Nanobody variants against a Kwoniella ubiquitin-like domain-containing protein

An arginine projects from a strand of the target, a ubiquitin-like domain-containing protein from Kwoniella, placing a positive charge on a surface it shares with aromatic rings and prolines. Here a nanobody was edited against that surface, each candidate being made from the best design so far. All structures and outcomes were computed, so each ranking reflects a prediction about the interface and no laboratory measurement.

The target, possibly a single domain of the protein: MSPNKEIQVTLYEIKRVENGRPVCDNKPYPSTIRMNEKLEMLFNKWQKEREPETPLREFEFLLYQRRHDEPETGMTSGGGQSPNKGAIRLKGDQTPEQVHMQDGARIFVKREDLQCSTEQEPQVA

The starting nanobody: EVQLLESGGGEVQPGGSLRLSCAASGFTSDILEMSWYRQAPGKQREWVSVIFSGGSTNYAESVKGRFTISRDNAKNTLYLQMSSLRAEDTAVYYCTSFVVGRSPSVLFEEYWGQGTLVTVKP

Here is the predicted structure of the unmutated complex.
Amino acid sequence: MSPNKEIQVTLYEIKRVENGRPVCDNKPYPSTIRMNEKLEMLFNKWQKEREPETPLREFEFLLYQRRHDEPETGMTSGGGQSPNKGAIRLKGDQTPEQVHMQDGARIFVKREDLQCSTEQEPQVA
Amino acid sequence: EVQLLESGGGEVQPGGSLRLSCAASGFTSDILEMSWYRQAPGKQREWVSVIFSGGSTNYAESVKGRFTISRDNAKNTLYLQMSSLRAEDTAVYYCTSFVVGRSPSVLFEEYWGQGTLVTVKP
Repeated sequence: MSPNKEIQVTLYEIKRVENGRPVCDNKPYPSTIRMNEKLEMLFNKWQKEREPETPLREFEFLLYQRRHDEPETGMTSGGGQSPNKGAIRLKGDQTPEQVHMQDGARIFVKREDLQCSTEQEPQVA
Repeated sequence: EVQLLESGGGEVQPGGSLRLSCAASGFTSDILEMSWYRQAPGKQREWVSVIFSGGSTNYAESVKGRFTISRDNAKNTLYLQMSSLRAEDTAVYYCTSFVVGRSPSVLFEEYWGQGTLVTVKP
């Protein structure tokens, strides 16, 4: 992918946790970013528009995406769920290229002091 | 059980149109978004379009202006209206959903259908 290519991304804010489950903002934040652009540009834009009274440093940004090289036939096993792949914590000085962000990527935003249920991934041998 | 079932795929000439459908059932938690992905033979799977729970939409640049995603909440069905089809659009198309997890230990869940084949004849 060209370093100057623009991709579509969506930020979701996790506002709180109820009964151990995240409650997301019902207004997703679609935006764009170039593959060679620092993520802080996107994060600052989001913060200015959606949470201007909370300093950016109080939030963490988590990338959730399926690896593109994972074999998949499109089947769901009896209507089961796809496994979670673990989030990638993002930093503002990184670029989408450096973290292998894909077009259509999802970024979840929460306050760092917000307690969520911690997902436990099975250990990979 | 959660199920996503795609339909509407088939063969079409260049410049033609198709509408894909995805019947959704069995969801017991909030759906954050539903999406279409596609995979051409020998290629990596790519995102095509998304519709968010609030009704707004987004598209990959390669399909913008030619494809329209929509959802009928009464029928719990996702659609992809495809027009001005090209040979490059030949792929298996997958319906997906991204939802809040059903248990405290799982924050999010992603579901995929089995896919429907779209073939644009040369």

Residues are numbered sequentially along each chain, without an antibody numbering scheme. In the starting model, the arginine, target R106, formed salt bridges with binder E33 in CDR1 and E110 in CDR3, and binder F98 lay against it. CDR2 covered target Q8, T10, Y12 and P28, while CDR3 reached across target R21, P22 and Y64. Both chains have a phenylalanine at position 108.

The first candidate, E33->M/S103->D/P104->L, ranked worse than the start. Binder E33 had paired with target R106 and hydrogen-bonded to target Y12. Methionine can replace neither interaction, and it lay against target V17, R21 and P22 in a different pose. In CDR3, D103 found no stable partner, and L104 lost the proline's contacts with target G20 and S117. Losing the acid is a plausible cause, but the three edits were not separated.

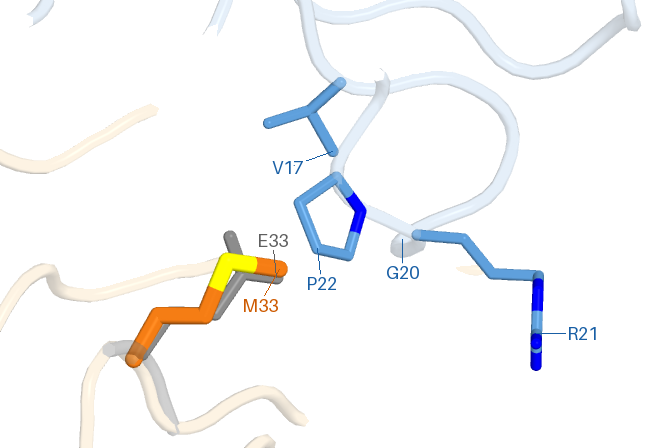
E33->M near target V17, G20, R21 and P22, with the old binder laid onto the new pose, the old side chain gray, the new one orange and target residues blue. Here and below, any dashes link polar atoms that lie close in one sampled model; the text counts only contacts that most of the models share.

F52->Y/T57->A ranked better and became the best design so far. In CDR2, binder F52 had rested against target T10, Y12 and P28. Tyrosine kept that packing, and added a hydrogen bond to T10. Binder position 57 made no lasting contact before or after, so the new bond is the likelier explanation, although neither edit was tried alone.

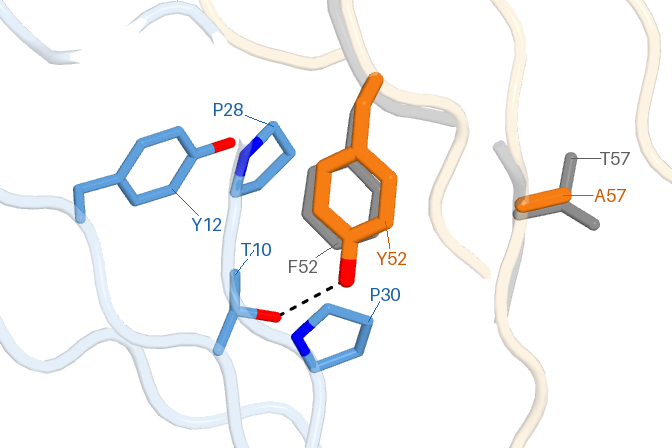
F52->Y/T57->A with target T10, Y12, P28 and P30.

Y111->F, at the end of CDR3, ranked about the same and was not kept. Either ring lay against target Q81, which suggests that the hydroxyl contributed little. Binder V100 also picked up a contact with target R21, to no evident benefit.

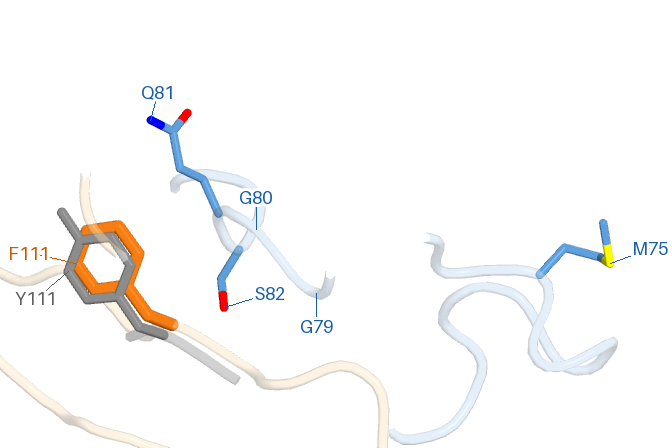
Y111->F beside target M75, G79, G80, Q81 and S82.

With E110->Q, the design ranked worse. The binder's glutamate had formed a salt bridge with target R106, whereas glutamine only grazed that arginine and target Q81. The two side chains are nearly the same size, so the comparison points to the negative charge as the useful feature.

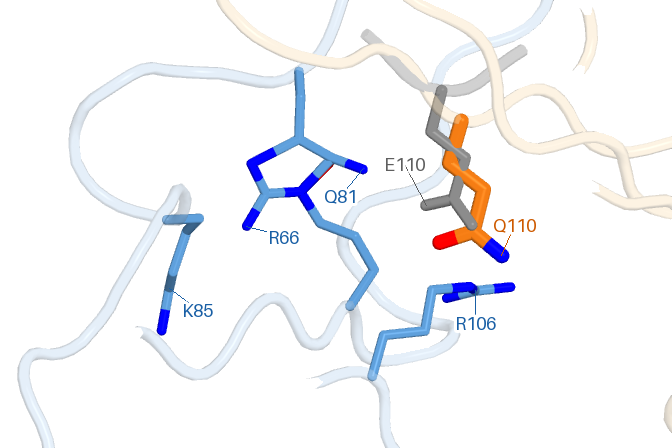
E110->Q with target R66, Q81, K85 and R106.

The CDR3 pair F98->V/G101->A also ranked worse. Binder F98 had spanned target Y64, R106 and F108, but the smaller valine reached only R106. Alanine at 101 lost the glycine's backbone hydrogen bond to target R21. The pose shifted, taking binder L107 off target S117 and binder F108 off target I14 and P22. Either the missing ring or a less flexible backbone could have unsettled the loop.

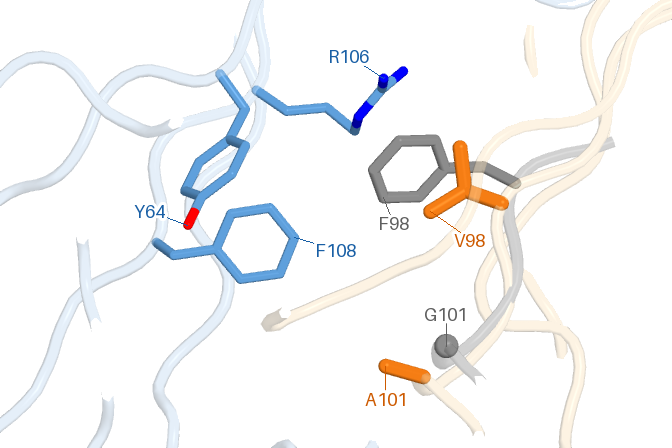
F98->V/G101->A with target Y64, R106 and F108.

Next came R102->I, which ranked worse than the best design so far. This CDR3 arginine had hydrogen-bonded to target Q81, which an isoleucine side chain cannot do, and I102 merely brushed target R21. As the pose moved, binder G101 lost its backbone bond to R21 and binder Y111 came away from Q81. The long polar side chain may have helped hold the loop in place.

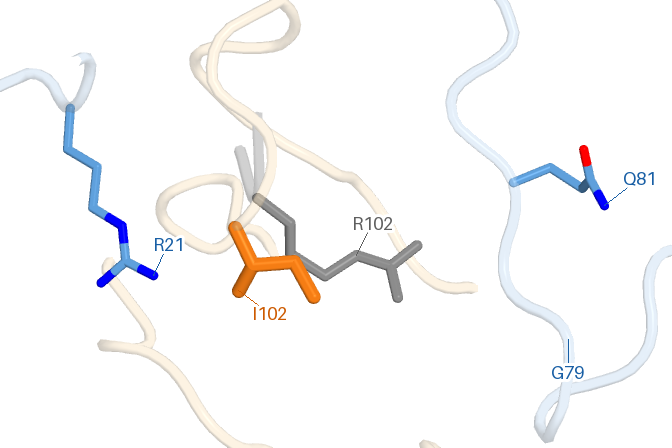
R102->I near target R21, G79 and Q81.

The single edit E33->S ranked far worse. Serine still hydrogen-bonded to target Y12, but gave up the salt bridge to target R106 and the packing against both residues. The bond from binder G101 to target R21 went too, as did the contact of binder F108 with target C24. A hydrogen bond alone was apparently a poor substitute for an acid that could engage tyrosine and arginine together.

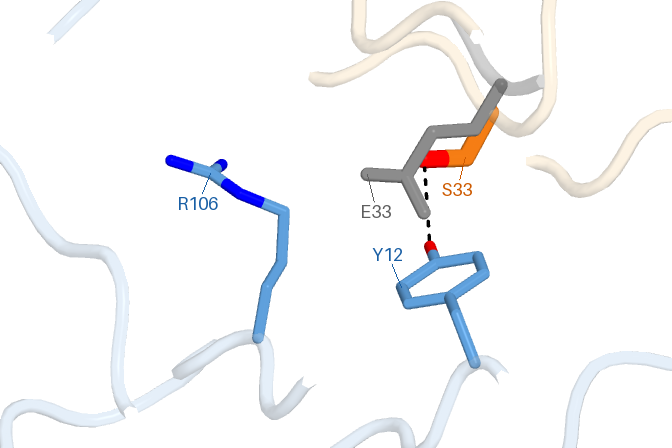
E33->S with target Y12 and R106.

The candidate carrying S35->G/V100->T/E110->D ranked worse. Glycine removed the faint contact between S35, in CDR1, and target R106. In CDR3, V100 had sat against target P22, while threonine, similar in shape but more polar, hardly reached it. Binder D110 retained the salt bridge with R106. Poorer hydrophobic contact with the proline is a reasonable reading, though the shorter acid or the added glycine may also have cost something.

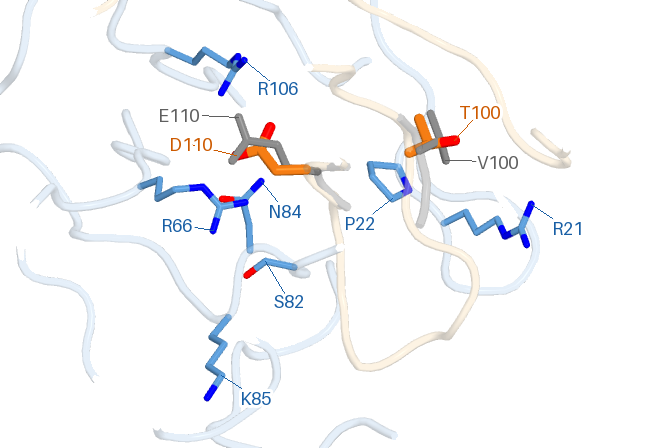
V100->T/E110->D with target R21, P22, R66, K85 and R106 among the residues drawn.

F98->Y left the ranking essentially unchanged and was not carried forward. The tyrosine stayed against target R106 and hydrogen-bonded to it, but lost the phenylalanine's contacts with target Y64 and F108. Binder S35 and Y37 also gained hydrogen bonds to R106, and binder Q44 bonded to the backbone of target H68. Meanwhile, binder L107 left target S117, and binder F108 left target I14 and P22. The polar gains seem to have roughly offset the lost packing.

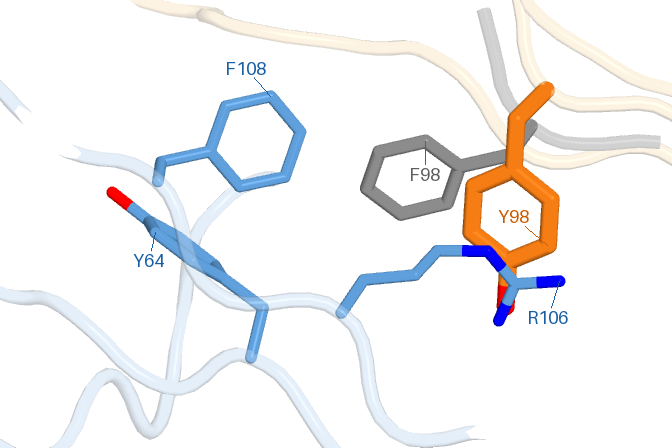
F98->Y beside target Y64, R106 and F108.

V100->P ranked worse. Like threonine before it, proline made only marginal contact with target P22, where valine had fitted closely. This edit stood alone, which strengthens the case that the valine's packing mattered, although proline may also have constrained the CDR3 backbone.

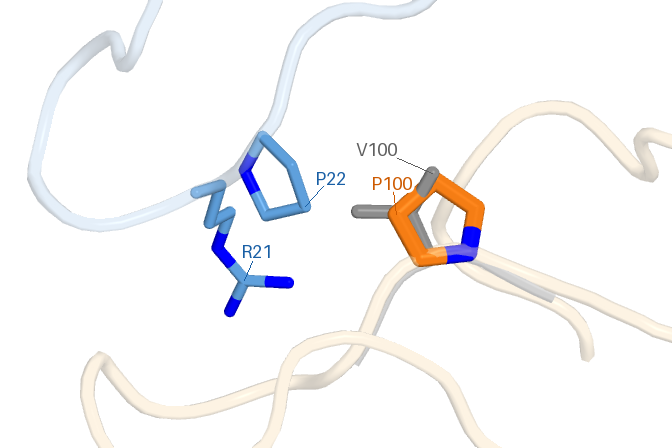
V100->P next to target R21 and P22.

E33->D ranked better, giving a new best design so far. Aspartate is a methylene shorter than glutamate and gave up the packing against target Y12 and R106, yet it kept both the hydrogen bond and the salt bridge. New backbone hydrogen bonds linked binder L32 to target Y12 and binder E110 to target S82. Set beside serine and methionine, this suggests that position 33 needed its charge, and that a shorter acid let CDR1 settle more favorably against the tyrosine.

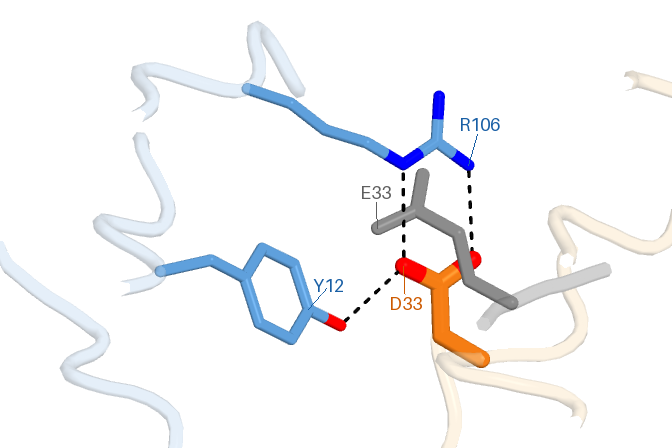
E33->D with target Y12 and R106.

Made from that design, D33->S/Y52->L ranked far worse. Serine again held on to target Y12 without replacing the salt bridge to R106. In CDR2, leucine lay against target T10, P28 and P30, but lacked the tyrosine's hydrogen bond to T10 and its contact with Y12. Hydrogen bonds from binder L32, N58 and P104 disappeared as well, and new contacts from binder Y37 to target R106 and binder L107 to target I14 did not compensate. The earlier serine result implicates the lost charge, leaving leucine's share uncertain.

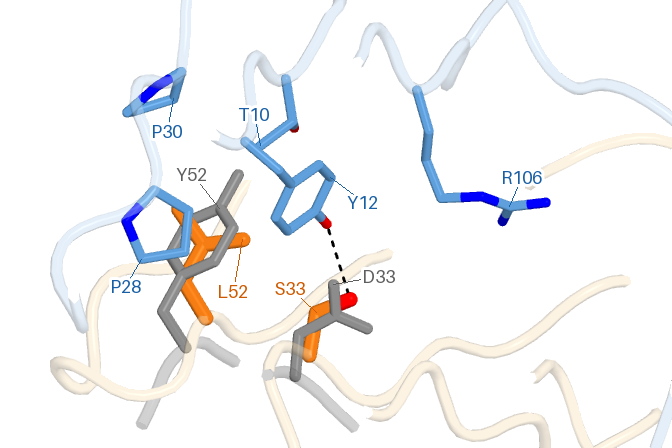
D33->S/Y52->L with target T10, Y12, P28, P30 and R106.

S56->G/V99->G/P104->N ranked better, and all three edits were carried forward. Neither position 56 in CDR2 nor 99 in CDR3 engaged the target consistently, before or after. Binder P104 had made a backbone hydrogen bond to target S117, while asparagine only skimmed target N19, G20, R21, S117 and T118. Binder F108 also lost its contact with target C24, and binder E110 its bond to target S82. The contacts do not explain this improvement, and no single edit can be credited.

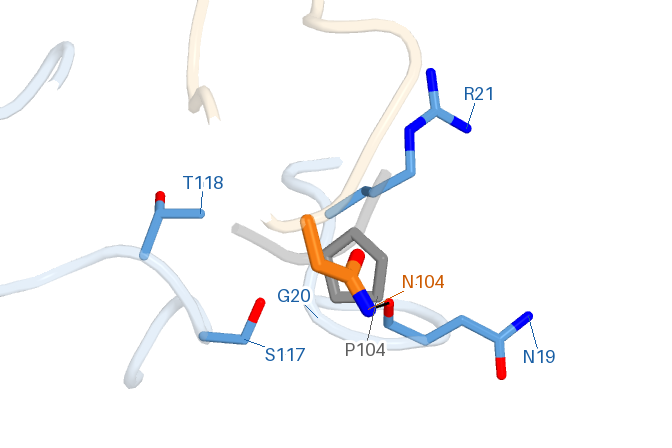
P104->N among target N19, G20, R21, S117 and T118.

With S105->M/F108->M in CDR3, the candidate ranked worse. Position 105 stayed at the fringe of target T118 with either side chain. Binder F108 had contacted target P22, Y64 and F108, and methionine kept the aromatic partners but lost the proline. Binder L107 also slipped off target C116. A broad, rigid ring probably filled this hydrophobic patch better than a flexible chain, though the edit at 105 may have contributed.

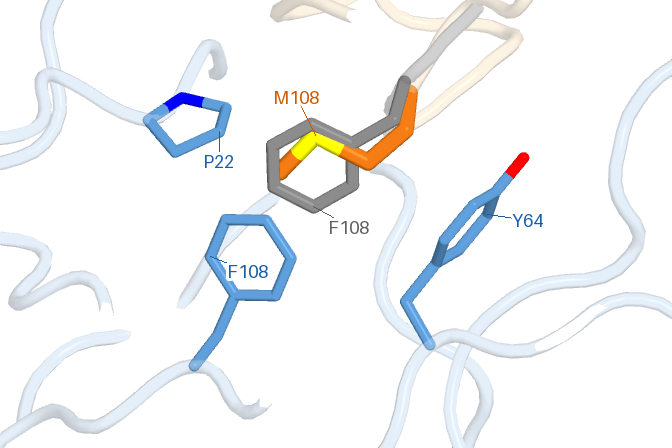
Binder F108->M with target P22, Y64 and F108.

L32->F, in CDR1, ranked worse. Phenylalanine met the same target residues as leucine, Y12, C24 and F108, but the backbone hydrogen bond to Y12 was lost. A new backbone bond between binder R102 and target R21 did not make up the difference. The bulkier ring may have pushed the CDR1 backbone away from the tyrosine.

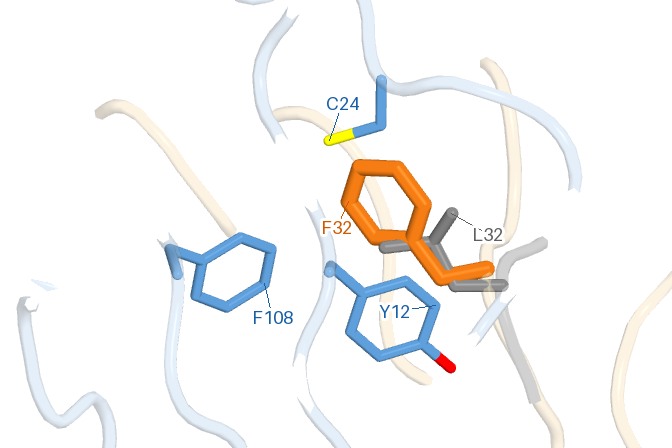
L32->F against target Y12, C24 and F108.

The best design overall carried E33->D/F52->Y/S56->G/T57->A/V99->G/P104->N. It ranked far better than the start, and its interface was predicted with confidence.

Its sequence: EVQLLESGGGEVQPGGSLRLSCAASGFTSDILDMSWYRQAPGKQREWVSVIYSGGGANYAESVKGRFTISRDNAKNTLYLQMSSLRAEDTAVYYCTSFGVGRSNSVLFEEYWGQGTLVTVKP

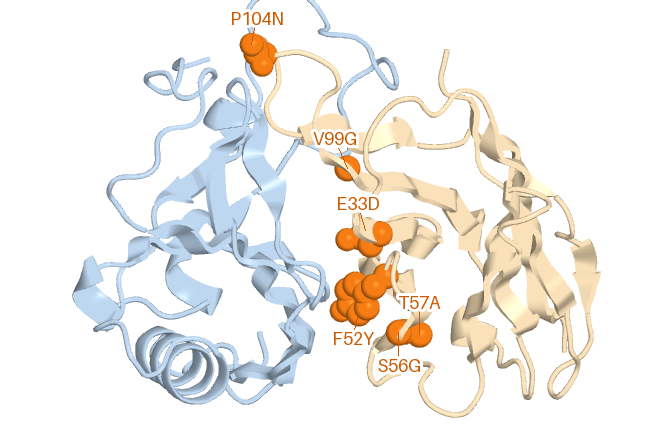
The whole final complex, with the target pale blue, the binder pale orange and the side chains that differ from the start as orange spheres.

Against this target, the predictions favored a binder that met R106 with acids at positions 33 and 110. Aspartate did best at 33, where it also hydrogen-bonded to target Y12, and leucine was preferred beside it at 32. Tyrosine at binder 52 combined packing with a hydrogen bond to target T10, while binder W47 and N58, neither of them varied, covered target Q8. In CDR3, the favored design set aromatic rings at 98 and 108 and aliphatic side chains at 100 and 107 over the patch formed by target P22, Y64 and F108. It also kept R102, and a glycine at 101 whose backbone bonded to target R21.

The predictions argued against neutralizing either acid, putting a larger ring at binder 32, or placing proline at 100 or isoleucine at 102. Candidates that removed the ring at binder 52, 98 or 108 also ranked worse, though always alongside other edits, and extra hydrogen bonds brought no advantage when they came at the expense of packing on the hydrophobic patch.